The target was a DUF6036 domain-containing protein from Bacteria candidate phyla, possibly a single domain of it, with this sequence: MPQKDSKDLLMEVVGILSDLRIPYLITGGMAVLVWGRPRFTADIDVVVEMKFSDIDKLIYALKDLSTAGYIDKDMMVDALNNFSEFNFIDGNTGIKVDFWVLNEDEFDVSRLKRRVKKKVFNKQVYFSSPEDLILSKLTWFMKSQSSRHIEDIESIFKISGENLDLKYLEEWARKMGSWDLLNRYL

The starting design was a 70-residue minibinder: EKPSWYEAYYYSKDELIENIIEELIKEFPDLDDEDIEEIVYNHREEIKNATPEELLSIVFEIVFEARDRL

Modelled complex:
């Protein structure tokens, strides 16, 4: 029997979301692999548009994938109520999957519509657009001051920069209060 | 819809292989350079024969293999 690994976890998680018809996009470090340089990425970060009726279905599917895995229903209910996050920890690999519940504000609605489909391991996988990835990392940098977010933004500009919609970036960064920060890296 | 860095494959697959190795050495300081080179070179023929679309999957696989060695 082939051993499970990080590739299998990513593909199984996105397969579950697709089978359950839960709209999603991959963000964070794995999205940087698409739009920037290769980099270390510890966790799988996924934005999901979930309904309360999806909770038990997702728990069942994730426990079927990883019998010893960790998922907490109370945390999921709280995340849906507050548009926050819940996580799953795969018992086989120890890898954490952070599920970020889609907020119904203008940015989240827009970035879900703008998600980019890429073929990865012979399956179609949805990722953040490079502009929305930059915008979300600006927001996270403002909260955490972690230099990794800035490094990722610089990587995306270096690799994908000629094809970025700079007007879109400016308009949203101004709305979000991050334009002065973004402008330093243009 | 713009593809990422894998369109650089247009210039040279050997240059792409060396660029991937260079970036991974920077990103995985806890791995020996030889381990990183081994991972990437094990995919050498796959990279040479890959379409731009296939290169994205190969990059994901290489990064996952490096991560799994930590």
């Amino acid at each position: 029997m082939p051993q499970k690994d990080s590739k299998d976890l990513l593909m199984e998680v996105v397969g579950i979301l697709s089978d359950l018809r839960i709209p999603y996009l991959i963000t964070g470090g794995m999205a940087v692999l698409v739009w920037g340089r290769p980099r270390f990425t510890a966790d799988i970060d996924v934005v999901v548009e979930m309904k309360f009726s999806d909770i038990d279905k997702l728990i069942y599917a994730l426990k079927d994938l990883s019998t010893a895995g960790y998922i907490d229903k109370d945390m999921m209910v709280d995340a849906l109520n507050n548009f926050s996050e819940f996580n799953f920890i795969d018992g086989n690999t120890g890898i954490k999957v952070d599920f970020w519940v889609l907020n119904e504000d203008e940015f989240d609605v827009s970035r879900l519509k703008r998600r980019v489909k890429k073929k990865v391991f012979n399956k179609q996988v949805y990722f953040s657009s490079p502009e929305d990835l930059i915008l979300s990392k600006l927001t996270w940098f403002m909260k955490s001051q972690s230099s990794r977010h800035i490094e990722d933004i610089e990587s995306i500009f270096k690799i994908s920069g000629e094809n970025l919609d700079l007007k879109y970036l400016e308009e949203w960064a101004r709305k979000m209060g991050s334009w002065d920060l973004l402008n330093r890296y243009l | 819809e713009k593809p990422s860095w894998y369109e650089a494959y247009y210039y040279s697959k050997d240059e792409l292989i060396e660029n991937i190795i260079e970036e991974l050495i920077k990103e995985f300081p806890d791995l020996d350079d030889e381990d990183i080179e081994e991972i990437v070179y094990n995919h050498r023929e796959e990279i040479k024969n890959a379409t731009p679309e296939e290169l994205l999957s190969i990059v994901f696989e290489i990064v996952f293999e490096a991560r799994d060695r930590l």

The site combined a hydrophobic patch, formed by the target's L10, M30, L33, V34, V120, F121 and F127, with a loop running from its R37 to A42. The binder's third helix lay across the patch, its first helix met the loop, and its N-terminal loop reached the target's L33 and I159. All structures and effects described here came from a prediction model, and real binding may differ.

Trial 1 combined E23K, F28E and L56A, and was predicted to be very harmful. The model could not place this binder with confidence. In the starting design, E23 had formed a salt bridge with the target's R37, F28 had rested on its F40, and L56 had packed against its V34, K118 and V120. Setting a positive charge beside arginine while giving up hydrophobic contacts could explain the loss.

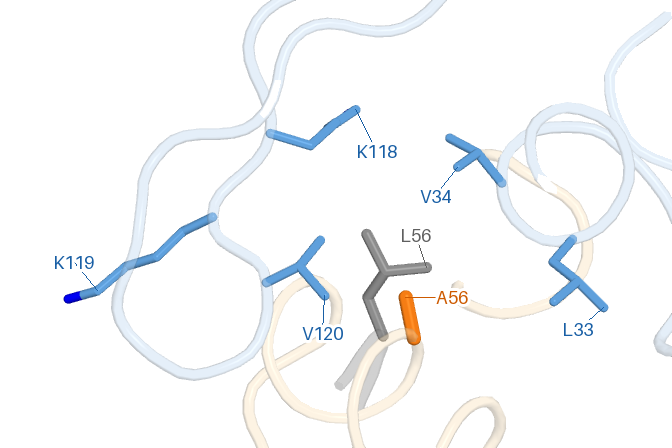
L56A, laid onto the earlier pose, with the old side chain gray, the new one orange, and the target's V34, K118 and V120 blue. Throughout, dashed lines are the polar contacts of just the one model drawn; the text counts only contacts that most of the models share.

In trial 2, W5A, E23I and D68E together gave stronger predicted binding. In the binder's N-terminal loop, W5 had packed on the target's I159 and hydrogen-bonded to its L33 backbone. Alanine instead packed on the target's W35 and made a backbone-to-backbone hydrogen bond with V34, suggesting that a small residue let the chains approach closely. I23 gave up the salt bridge but still packed on the target's R37 and P38, whose carbon-rich parts suit a nonpolar neighbor. E68, like the aspartate before it, sat near the like charge of the target's D5. All three changes were carried forward as the best design so far.

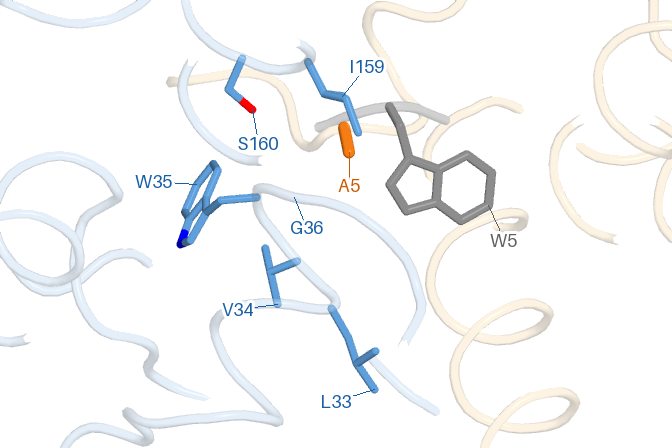
W5A near the target's V34, W35 and I159.

Trial 3 introduced S57D, E61D and F64H along the third helix, and was far inferior by the score. Both aspartates preserved the earlier bonds, D57 to the target's F121 backbone and D61 to its K7. However, F64 had packed against the target's S6, K7, M30 and F121, whereas the smaller, more polar histidine only grazed S6. That lost packing was the likeliest cause.

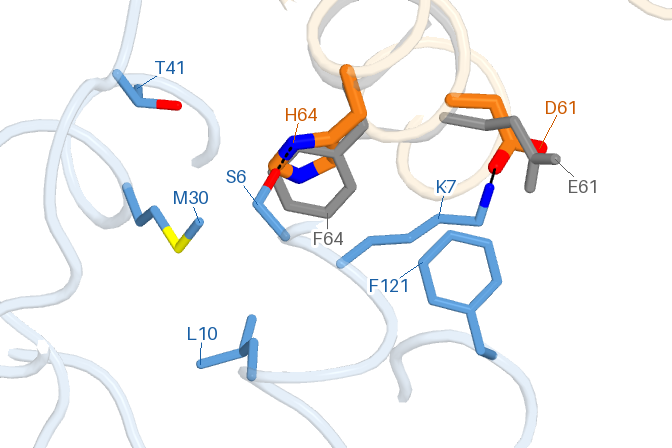
F64H and E61D with the target's S6, K7, M30 and F121.

With Y6L, I23V and F64Y in trial 4, predicted binding became much weaker. Position 6 remained peripheral, and V23 kept the contacts of isoleucine. Y64 left the target's M30 and F121 for its D5, F40 and the backbone of T41. The hydroxyl may have drawn the ring toward a hydrogen-bond partner at the expense of hydrophobic packing.

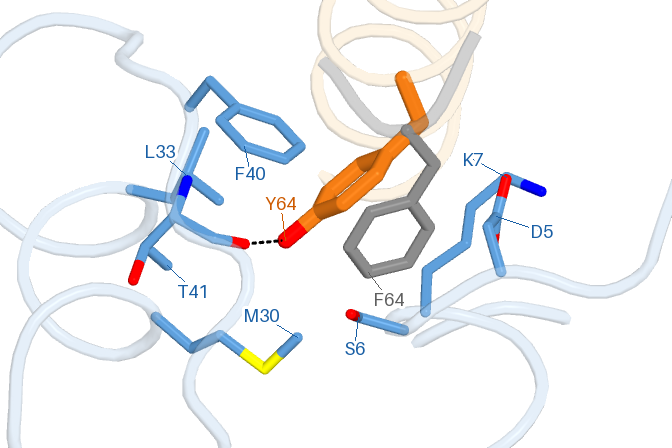
F64Y among the target's D5, M30, F40 and T41.

The changes of trial 5, L24R, F60Y and E61K, were predicted to do great harm. No reliable pose emerged. The binder's F60 had occupied the middle of the hydrophobic patch, where a hydroxyl would be hard to satisfy. Arginine also replaced a leucine that had packed on the target's P38, and lysine replaced the salt-bridge partner of its K7, inviting repulsion. Any of these could have contributed.

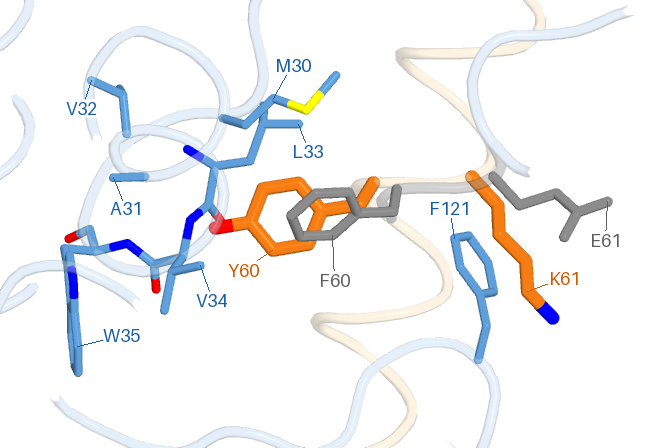
F60Y and E61K, laid onto the earlier pose, beside the target's M30, L33, V34 and F121.

Trial 6 tested Y6L, S57M and E61M, and the score judged it greatly inferior. L6 picked up the target's I159 and M61 packed on its F121, but the methionines gave up the hydrogen bond from position 57 to the F121 backbone and the salt bridge to the target's K7. Nonpolar side chains appeared to be poor substitutes on this edge of the patch.

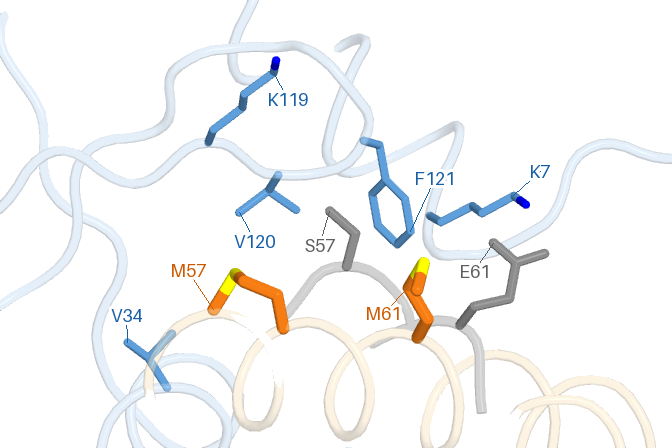
S57M and E61M near the target's K7, V120 and F121.

A5Y, F28A and L70Q, in trial 7, sharply weakened predicted binding. Y5 retained the backbone bond to the target's V34 and packed on its P38 and I159. Meanwhile, A28 lost the phenylalanine's contacts with the target's R39 and F40, and Q70 scarcely reached F40. Uncovering that aromatic ring from both binder positions plausibly cost more than the tyrosine offered.

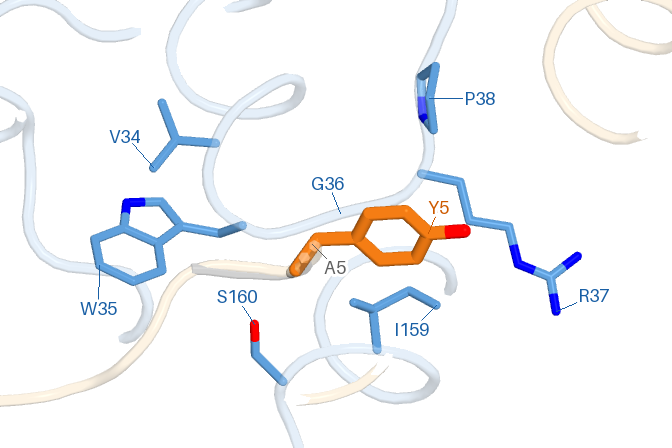
A5Y with the target's V34, P38 and I159.

Trial 8 brought A5S, A8I and E53M, which were predicted to be harmless but no real help. S5 kept the backbone pairing and added hydrogen bonds to the target's backbone from V34 to G36. I8 packed on the target's S160, while M53 lost the contact with its K119. These effects were either minor or offset each other, and the best design so far stayed unchanged.

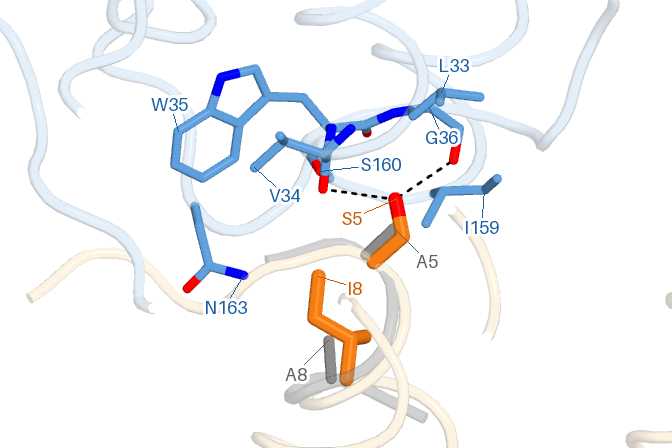
A5S and A8I near the target's V34, W35, G36 and S160.

For trial 9, the changes were A5F, E27K and V63R, and the result was much inferior by the score. The complex could not be modelled confidently. Lysine replaced a glutamate that had paired with the target's R37, and arginine replaced a valine that had packed on its L33 and P38. Both added positive charge near an arginine-rich loop, while phenylalanine may have crowded the close approach at binder position 5.

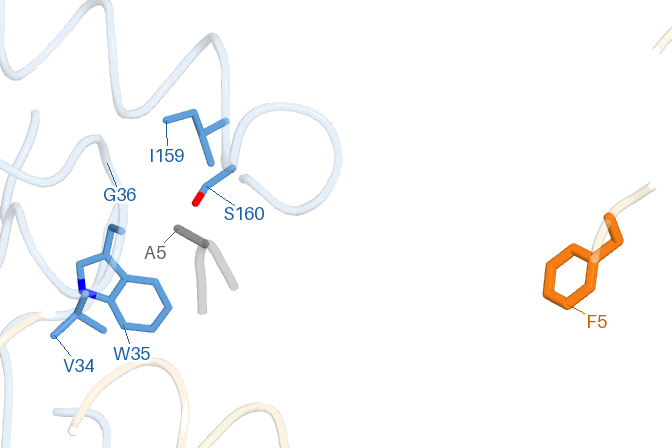
A5F, laid onto the earlier pose, beside the target's V34, W35 and G36.

Trial 10 made F28Y, E53K and F60V, and predicted binding fell steeply. F60 had touched the target's L10, M30, L33, V34, V120, F121 and F127; valine reached only F121. Hydrophobic character without sufficient size was apparently not enough. Y28 also lost the target's R39 while keeping F40, and K53 made only glancing contact with its K119.

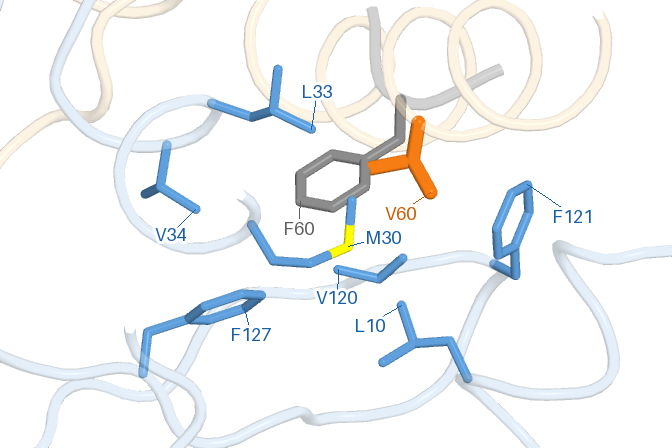
F60V amid the target's L10, M30, L33, V34, V120, F121 and F127.

In trial 11, K2E, Y9F and I23E were predicted to be highly harmful. The binder's K2 had formed a salt bridge with the target's E131, packed on its W35 and P130, and made hydrogen bonds with K118 and N163. Glutamate kept none of these, probably because E131 repelled it, and the binder's A5 lost its backbone pairing too. F9 gained the target's K158 and I159, while E23 packed as before without recovering its original salt bridge.

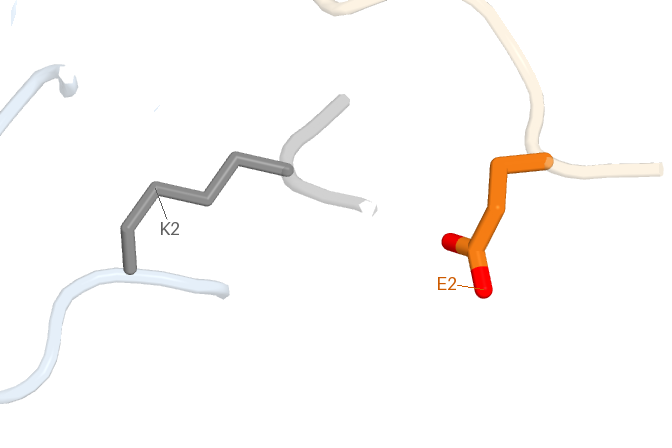
K2E, with the old binder laid onto the new pose and no target residue close enough to be drawn.

A5Q, Y6I and E68V made up trial 12, which left predicted binding far weaker. The pose was too uncertain to interpret. Glutamine may have disturbed the fit of the binder's A5 against the target's V34 and W35, but the earlier contacts explained little else: Y6 had hardly touched the target, and valine removed an apparently unfavorable charge near the target's D5.

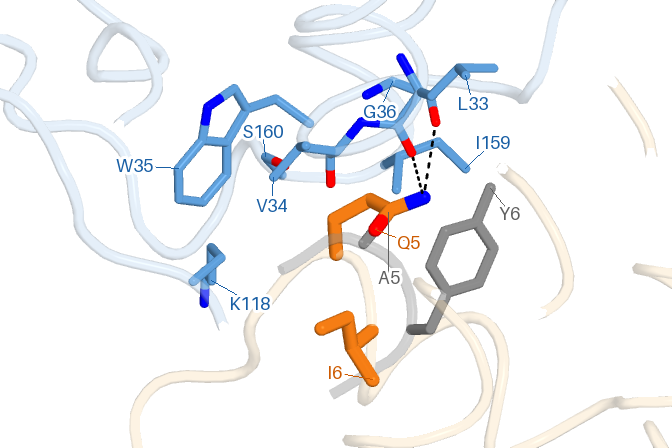
A5Q and Y6I near the target's V34, W35 and G36.

Trial 13 combined A8N, S57T and R67Q, and was far superior by the score. N8 remained marginal, and T57 preserved serine's packing on the target's F121 and hydrogen bond to its backbone. R67 had contacted the target's S6, F40, T41, A42 and I95; glutamine kept to F40 and T41, including the bond to the T41 backbone. The binder's S4 also settled against the target's V34. The contacts did not explain so large a gain, although a neutral residue may have suited the loop bearing R37 and R39 better than another arginine. This variant became the best design so far, and later trials kept it as their starting point.

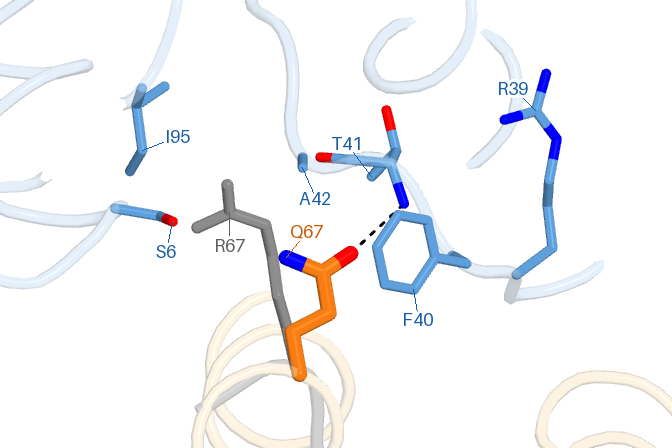
R67Q beside the target's F40, T41, A42 and I95.

Trial 14, with S4G, V59I and L70F, gave weaker predicted binding. Glycine loosened the packing of binder position 4 on the target's V34 and may have made the loop more flexible. The larger residues offered little in return: I59 only brushed the target's L33 and P38, and F70 packed on its F40 as leucine had.

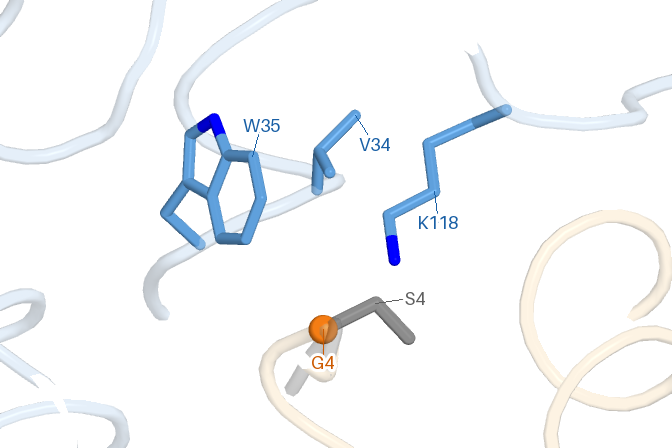
S4G near the target's V34, W35 and K118.

E53K, F60W and E68D followed in trial 15 and were predicted to be harmful. Tryptophan covered most of the hydrophobic patch but lost the target's V34, and the neighboring F64 rearranged its contacts, suggesting an imperfect fit for the larger ring. K53 no longer contacted the target's K119, and D68 remained near its D5.

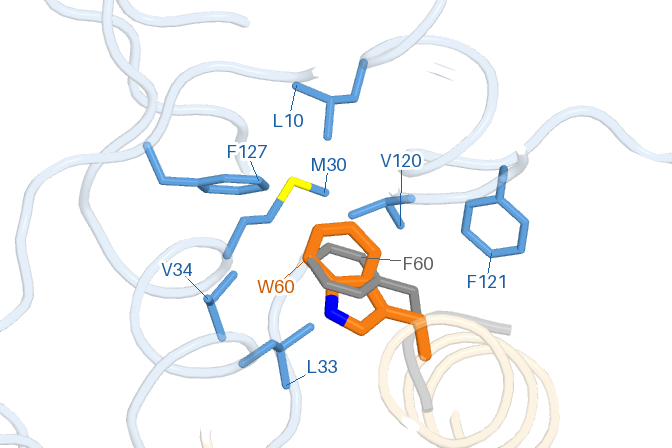
F60W with the target's L10, M30, L33, V34, V120, F121 and F127.

In trial 16, P3H, A5Y and L70F produced a design inferior by the score. H3 largely lost proline's packing on the target's N163. Y5 reached the target's I159 but this time gave up the backbone bond to V34, while F70 again simply packed on F40. A less well seated N-terminal loop was a plausible explanation.

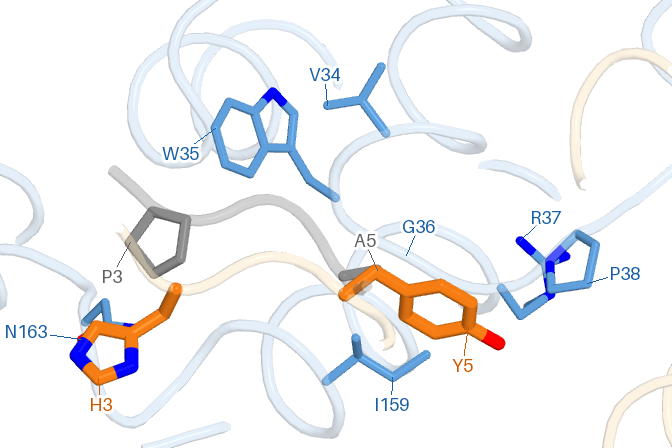
A5Y and P3H near the target's V34, W35, I159 and N163.

Trial 17 introduced K2E, N8D and F64H, and predicted binding was much weaker. E2 again lost the salt bridge with the target's E131, and the binder's residues 3 to 5 lost contacts as well. D8 stayed peripheral. H64 hydrogen-bonded to the target's S6 and K7 but abandoned M30 and F121, so the new polar contacts apparently could not cover the losses.

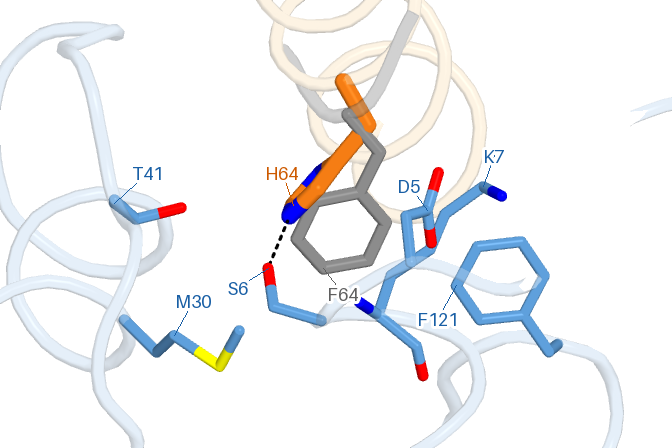
F64H among the target's S6, K7, M30 and F121.

The changes in trial 18, E7K, F28Y and F64W, were predicted to be severely harmful. The pose shifted, and the binder's K2 lost several contacts. Reversing the charge at binder position 7 broke a salt bridge with the target's K118, and Y28 only skimmed its F40. W64 contacted the target's M30, L33 and F40 but lost F121, and its bulk may have helped displace the binder.

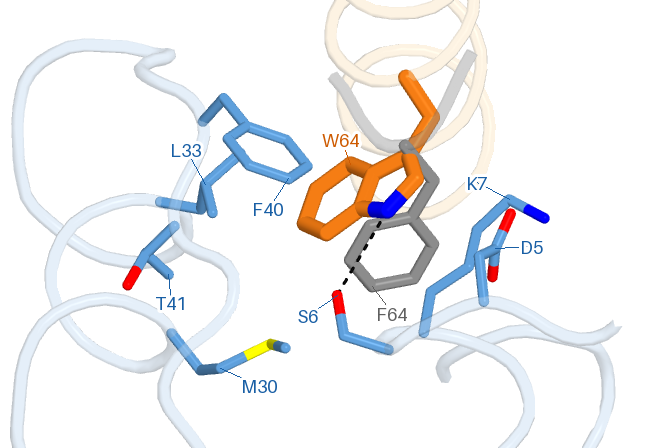
F64W with the target's D5, S6, M30, L33 and F40.

The best design overall came from trial 13. It carried W5A, A8N, E23I, S57T, R67Q and D68E, had a confidently predicted interface, and was far superior to the start by the score. Its sequence was: EKPSAYENYYYSKDELIENIIEILIKEFPDLDDEDIEEIVYNHREEIKNATPEELLTIVFEIVFEAQERL

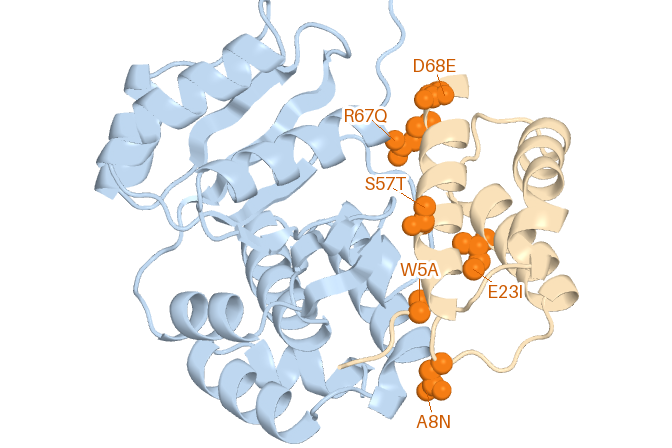
The final complex, with the target pale blue, the binder pale orange, and side chains that differ from the start as orange spheres.

Because changes always came in groups, the preferences at single positions remained inferences. The predictions favored phenylalanine at binder positions 60 and 64 on the hydrophobic patch, supported by L56 and V63, with a small hydroxyl-bearing residue at 57 and glutamate at 61 along its edge. Against the target's R37 to T41 loop, they favored nonpolar I23, L24, F28 and L70, acidic E27, and neutral, hydrogen-bonding Q67. In the binder's N-terminal loop, they favored K2 opposite the target's E131, E7 opposite its K118, and alanine or serine at position 5, pairing with the V34 backbone.

The predictions argued against smaller, larger or more polar replacements for the two central phenylalanines, bulk at position 5, reversed charges in the salt bridges, uncovering the target's F40, and added positive charge near its R37 and R39.